Mutational analysis of a minibinder designed against SmrA

A helical tyrosine lies at the centre of the site studied here on the Shewanella DNA endonuclease SmrA, with an exposed strand on one side and another helix on the other. The 64-residue starting binder laid a strand along the target's strand and set its second helix against the target's helices. All structures and binding outcomes were computed, and none came from experiment.

Target sequence: MVGVKPLTGSEQVRPAHNSEISASQLARNKAAQLADVLLLLTTDINLINAVEPEEVISVCRDGVQAPVFKQLSAGKYEFLSELDLHALKIRQAREALYHYIEDRYEKGERCVLIIHGKGFKSKPINALIKSFVVNWLTHLDKVLAFHSAKREHGGTGALYVMLSKSENKRTESREQNHKGSGFR

Starting binder: MTEAEKALEELLEAAKYMKKIKVRPYDENGKIIGISNLSGDRTFSILAYYFVKFLDALEEEAKQ

Each step mutated the binder and was compared with the best design so far.

The Tyr26Phe mutant should bind the target less avidly than the starting design. Phenylalanine preserved the strand's packing on target residues Phe79 to Glu82 and its backbone hydrogen bond with Leu80. It lacked the hydroxyl that had bonded to Glu82, which probably explained the loss.

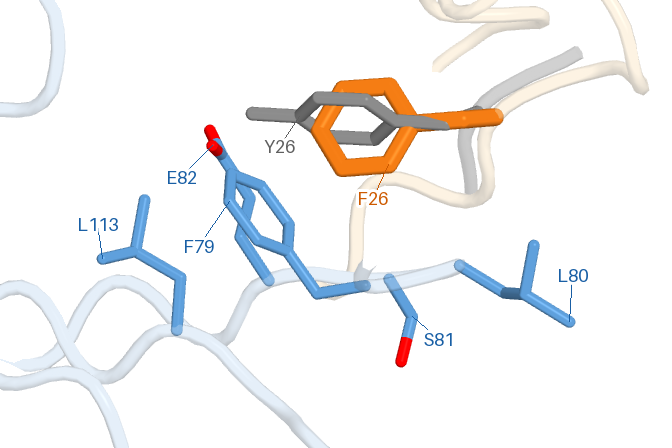
Tyr26Phe beside target Phe79 to Glu82, with the old side chain gray, the new one orange and target residues blue. Here and below, any dashes link polar atoms that lie close in one sampled model; only those that persist from model to model count as bonds in the text.

With Ser39Tyr + Tyr50Gln, the binder was predicted to hold the target far less firmly. Ser39, in a loop, had hydrogen-bonded to target Asp103, while Tyr50, in the second helix, had both packed against and bonded to target Glu95. The mutant could not be placed reliably, and the two effects could not be separated.

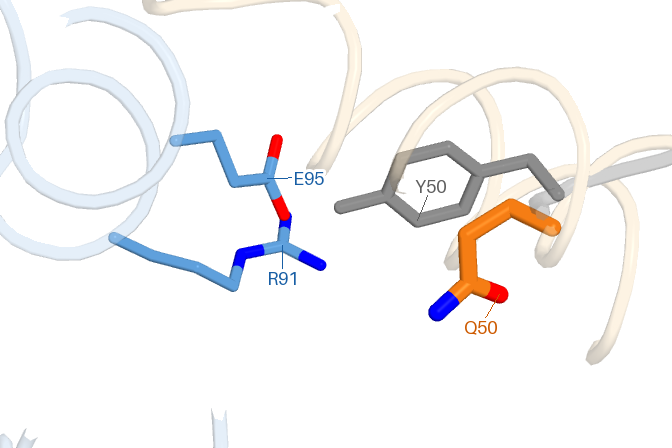
Tyr50Gln near target Arg91 and Glu95, overlaid on the earlier design's pose.

In our computational screen, Val23Ile was predicted to strengthen binding. Both side chains rested on the target's central tyrosine, Tyr100. Isoleucine retained the β-branching that suits a strand, and its extra carbon may have filled the space against the ring more completely. The mutation was carried forward.

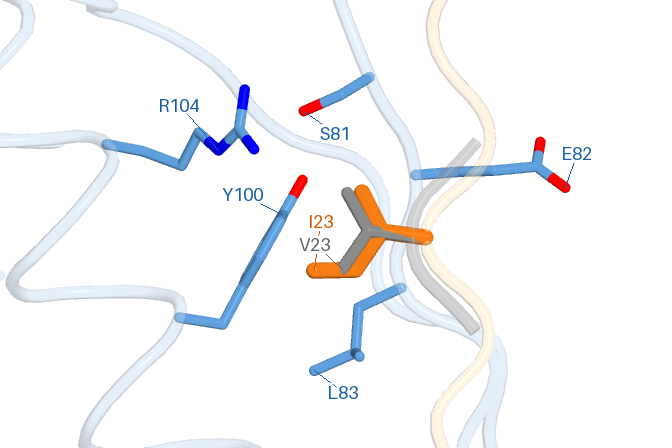
Val23Ile near target Leu83, Tyr100 and Arg104.

The Ile23Thr mutant should bind far less avidly than the best design so far. Threonine lost the contact with target Tyr100 and only grazed Glu82, while binder Arg24 stopped packing on target Asp84. Branching alone was apparently insufficient when the side chain was small and polar.

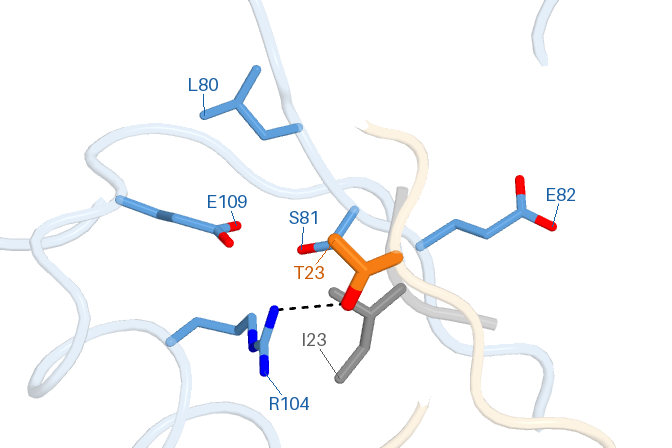
Ile23Thr near target Ser81, Glu82 and Arg104, with the old binder overlaid on the new pose.

With Ser39Asp, the modelled binder held the target less firmly. Serine had by then been only marginally in contact with target Asp103. Aspartate formed a salt bridge with target Lys107 but brought its negative charge close to Asp103, and repulsion probably outweighed the gain.

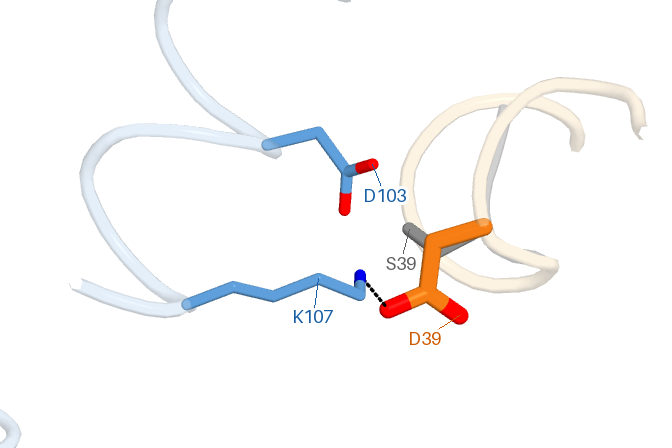
Ser39Asp near target Asp103 and Lys107.

In our screen, Val52Gln was predicted to weaken binding. From the second helix, valine had packed against target Ala27, Arg28 and Ala31. Glutamine merely brushed Ala31, and binder Asp56 lost its salt bridge with Arg28. This alanine-rich surface seemed to suit a compact nonpolar group better than a flexible amide.

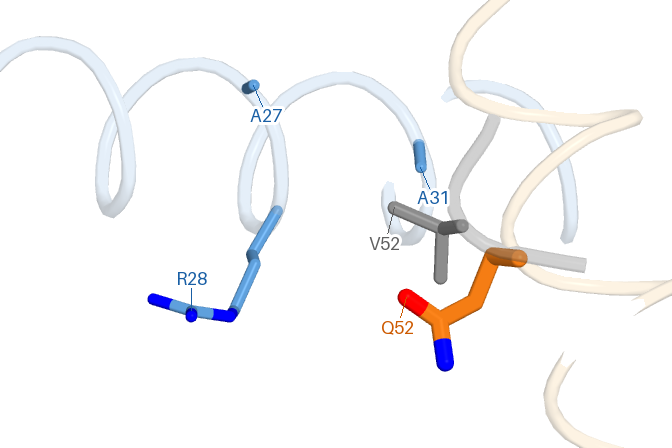
Val52Gln facing target Ala27, Arg28 and Ala31.

The Glu13Val + Arg24Asp mutant should bind much less avidly, and it yielded no dependable model of the complex. Glu13, in the first helix, had hardly reached target Lys89 and Gln92, whereas Arg24, in the strand, had formed salt bridges with target Glu82 and Asp84. Placing an acid beside those two acids was the likelier cause, although neither mutation was tested alone.

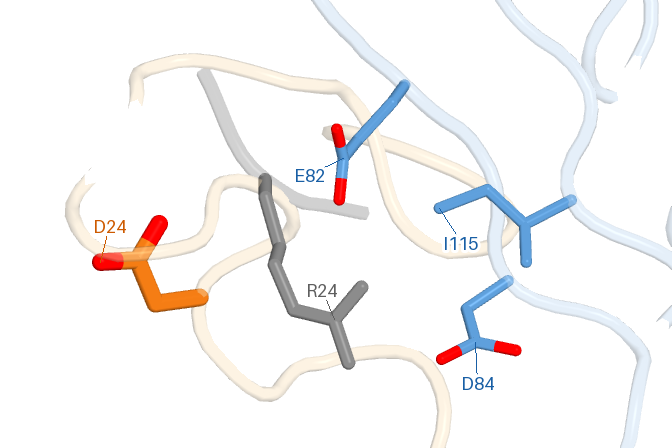
Arg24Asp near target Glu82 and Asp84, overlaid on the earlier design's pose.

With Lys22Tyr + Leu38Met, the binder was expected to hold the target far less firmly. Lys22 had paired through its backbone with target Asp84, and the loop residue Leu38 had packed on target His99 and Tyr100. The mutant's position was uncertain, leaving it unclear which mutation was responsible.

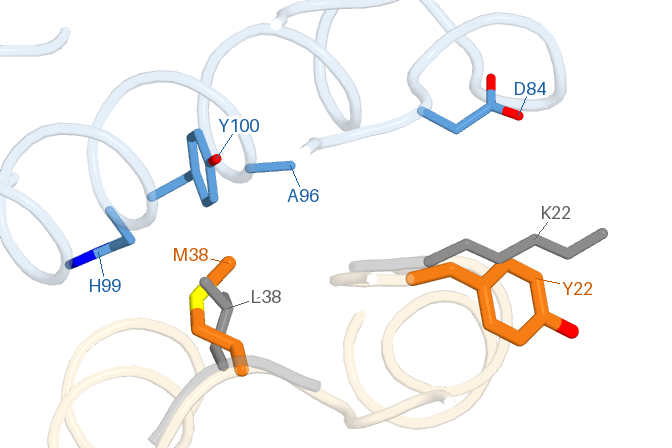
Lys22Tyr + Leu38Met near target Asp84, His99 and Tyr100.

Computationally, Tyr17Val + Phe44Trp was predicted to weaken binding greatly. In the first helix, valine still touched target Gln92 but could not reproduce the tyrosine's hydrogen bond to Glu95. In the second, tryptophan kept contact with target Ala27 and Lys30 but not Leu26. Binder Lys22 and Arg24 also lost contacts with target Asp84, as did Leu38 with Tyr100, suggesting a broader shift that could not be assigned to either mutation.

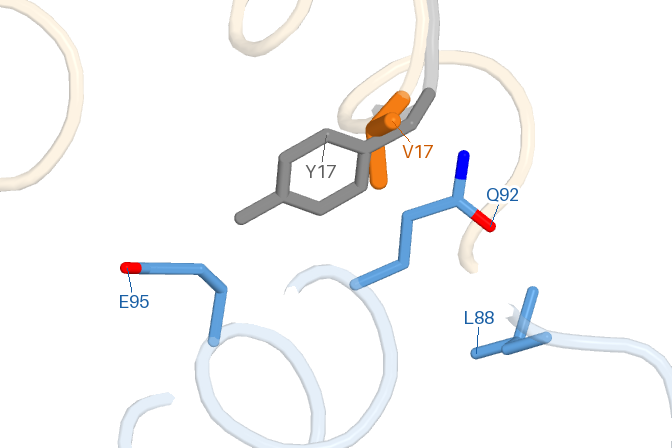
Tyr17Val near target Leu88, Gln92 and Glu95.

The Leu38Gln mutant should bind far less avidly than the best design so far. Leucine had lain against the rings of target His99 and Tyr100, and with glutamine no credible binding arrangement emerged. Because the mutation was made alone, it implicated this nonpolar contact as an anchor.

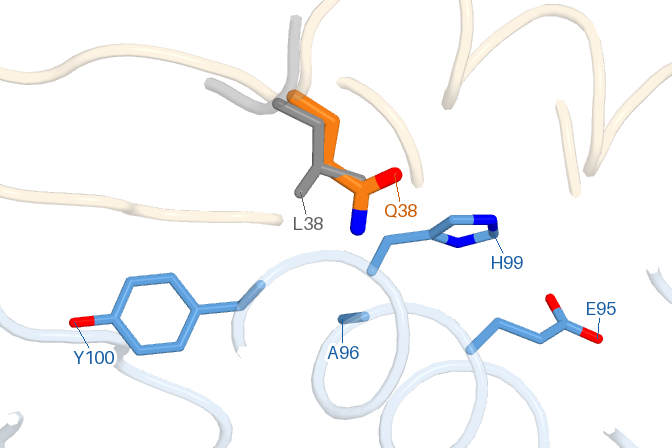
Leu38Gln near target His99 and Tyr100.

With Ile23Tyr, the modelled binder held the target much less firmly. Tyrosine kept contact with target Tyr100, reached Ser81 and Arg104, and hydrogen-bonded to the latter. However, binder Lys22 lost its backbone bond with target Asp84, and Arg24 its packing there. The ring may have been too bulky for the strands to sit together properly.

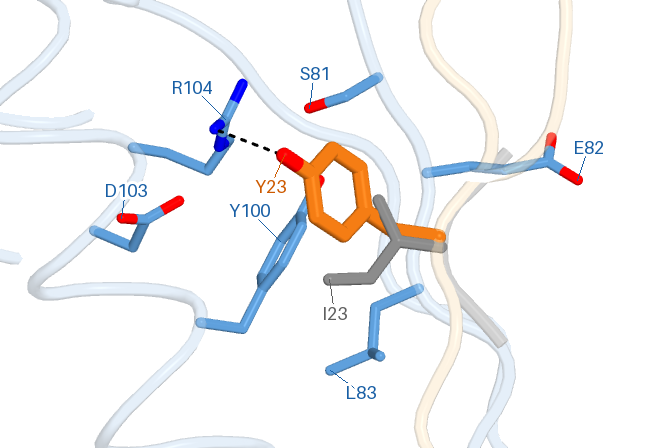
Ile23Tyr near target Ser81, Tyr100 and Arg104.

In our screen, Ala48Glu was predicted to strengthen binding. Like alanine, glutamate packed from the second helix onto target Ala27, while binder Phe44 lost its contacts with Ala27 and Lys30. These changes did not explain the gain. Attraction to nearby target Lys30 was plausible, but no salt bridge appeared. The mutation was retained alongside Val23Ile.

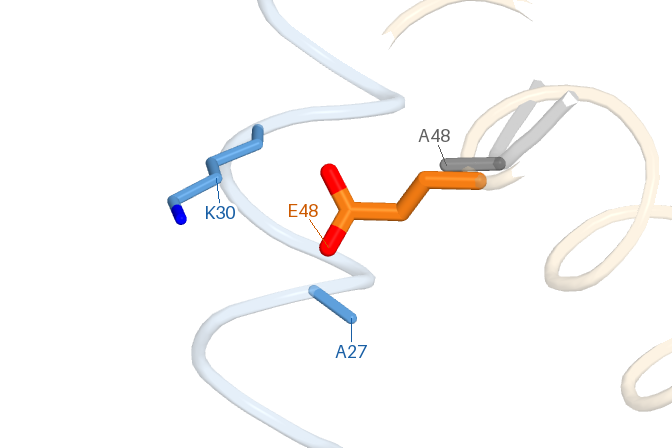
Ala48Glu near target Ala27 and Lys30.

The Ile21Trp + Ser39Arg mutant should bind far less avidly, and its placement on the target was unresolved. Ile21, just before the strand, had nestled against target Leu88 and Ala96, and Ser39 had only skimmed target Asp103. Either larger side chain might have crowded the interface.

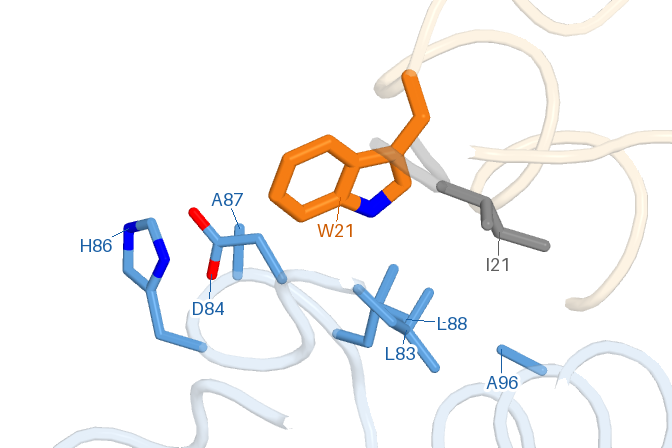
Ile21Trp near target Leu88 and Ala96, overlaid on the earlier design's pose.

With Glu59Asp, the binder was predicted to hold the target about as firmly as before. Both acids formed a salt bridge from the end of the second helix to target Arg28, whose flexible side chain presumably accommodated either length. Glu59 was kept.

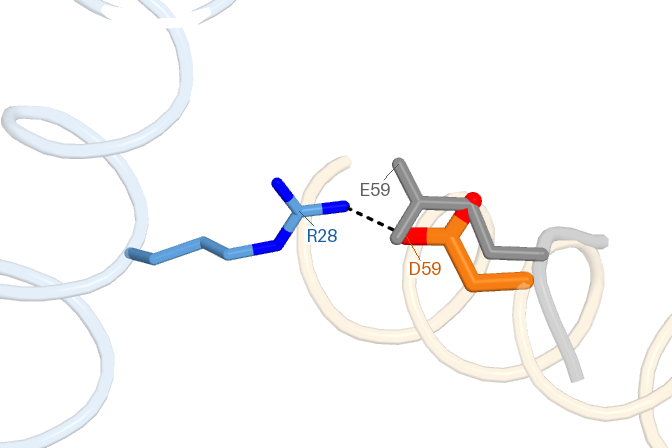
Glu59Asp beside target Arg28.

In our computational screen, Pro25Phe + Arg42Ala was predicted to strengthen binding. In the strand, proline had made only glancing contact with target Leu80 and Ser81, whereas phenylalanine packed on Ser81 and Arg104. In the second helix, alanine kept contact with target His99 but gave up the arginine's packing on Glu102 and Asp103 and its salt bridge with Glu106. Binder Ile46 and Glu48 gained contacts with target Glu95 and Lys30, respectively, while Arg24 parted from target Asp84 and Tyr26 from Ser81. Aromatic packing or closer seating of the helix might have helped, but neither mutation was isolated. Both were carried forward.

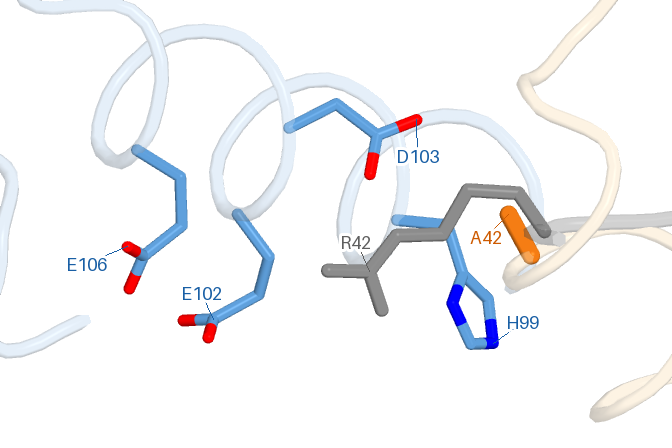
Arg42Ala near target His99, Glu102, Asp103 and Glu106.

The best design overall carried Val23Ile + Pro25Phe + Arg42Ala + Ala48Glu. Its interface was modelled with confidence, and it was predicted to bind far more strongly than the starting design.

Final binder: MTEAEKALEELLEAAKYMKKIKIRFYDENGKIIGISNLSGDATFSILEYYFVKFLDALEEEAKQ

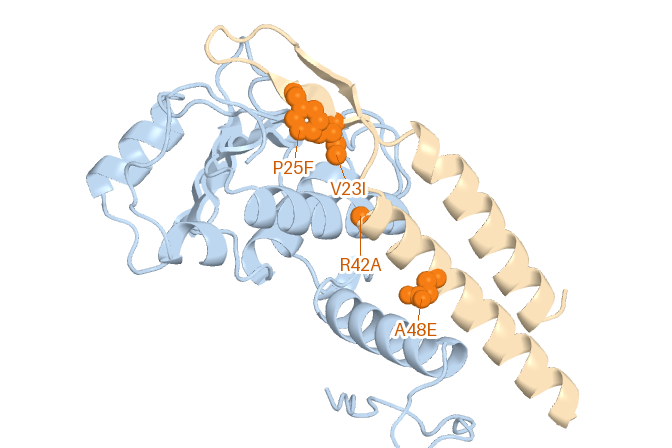
The final complex, with the target pale blue, the binder pale orange and side chains that differ from the start as orange spheres.

Taken together, the predictions favored a binder that covered target Tyr100 with medium-sized aliphatic side chains, isoleucine at position 23 and leucine at 38. Along the target's strand, they favored backbone pairing and a tyrosine at binder position 26 to hydrogen-bond with Glu82. Against the target helix bearing Ala27 and Arg28, they favored compact, nonpolar Val52 and a glutamate at 48, and accepted either acid at 59. Phe25 and Ala42 were supported only as a pair. Binder Tyr17, Ile21, Arg24 and Tyr50 held contacts with target Gln92, Leu88, Glu82 and Glu95, respectively, but were changed only in double mutants, so their individual importance remained uncertain. The predictions disfavored polar replacements at binder positions 23, 38 and 52, a bulky ring at 23, and negative charge facing target Asp103 or, more tentatively, Glu82 and Asp84.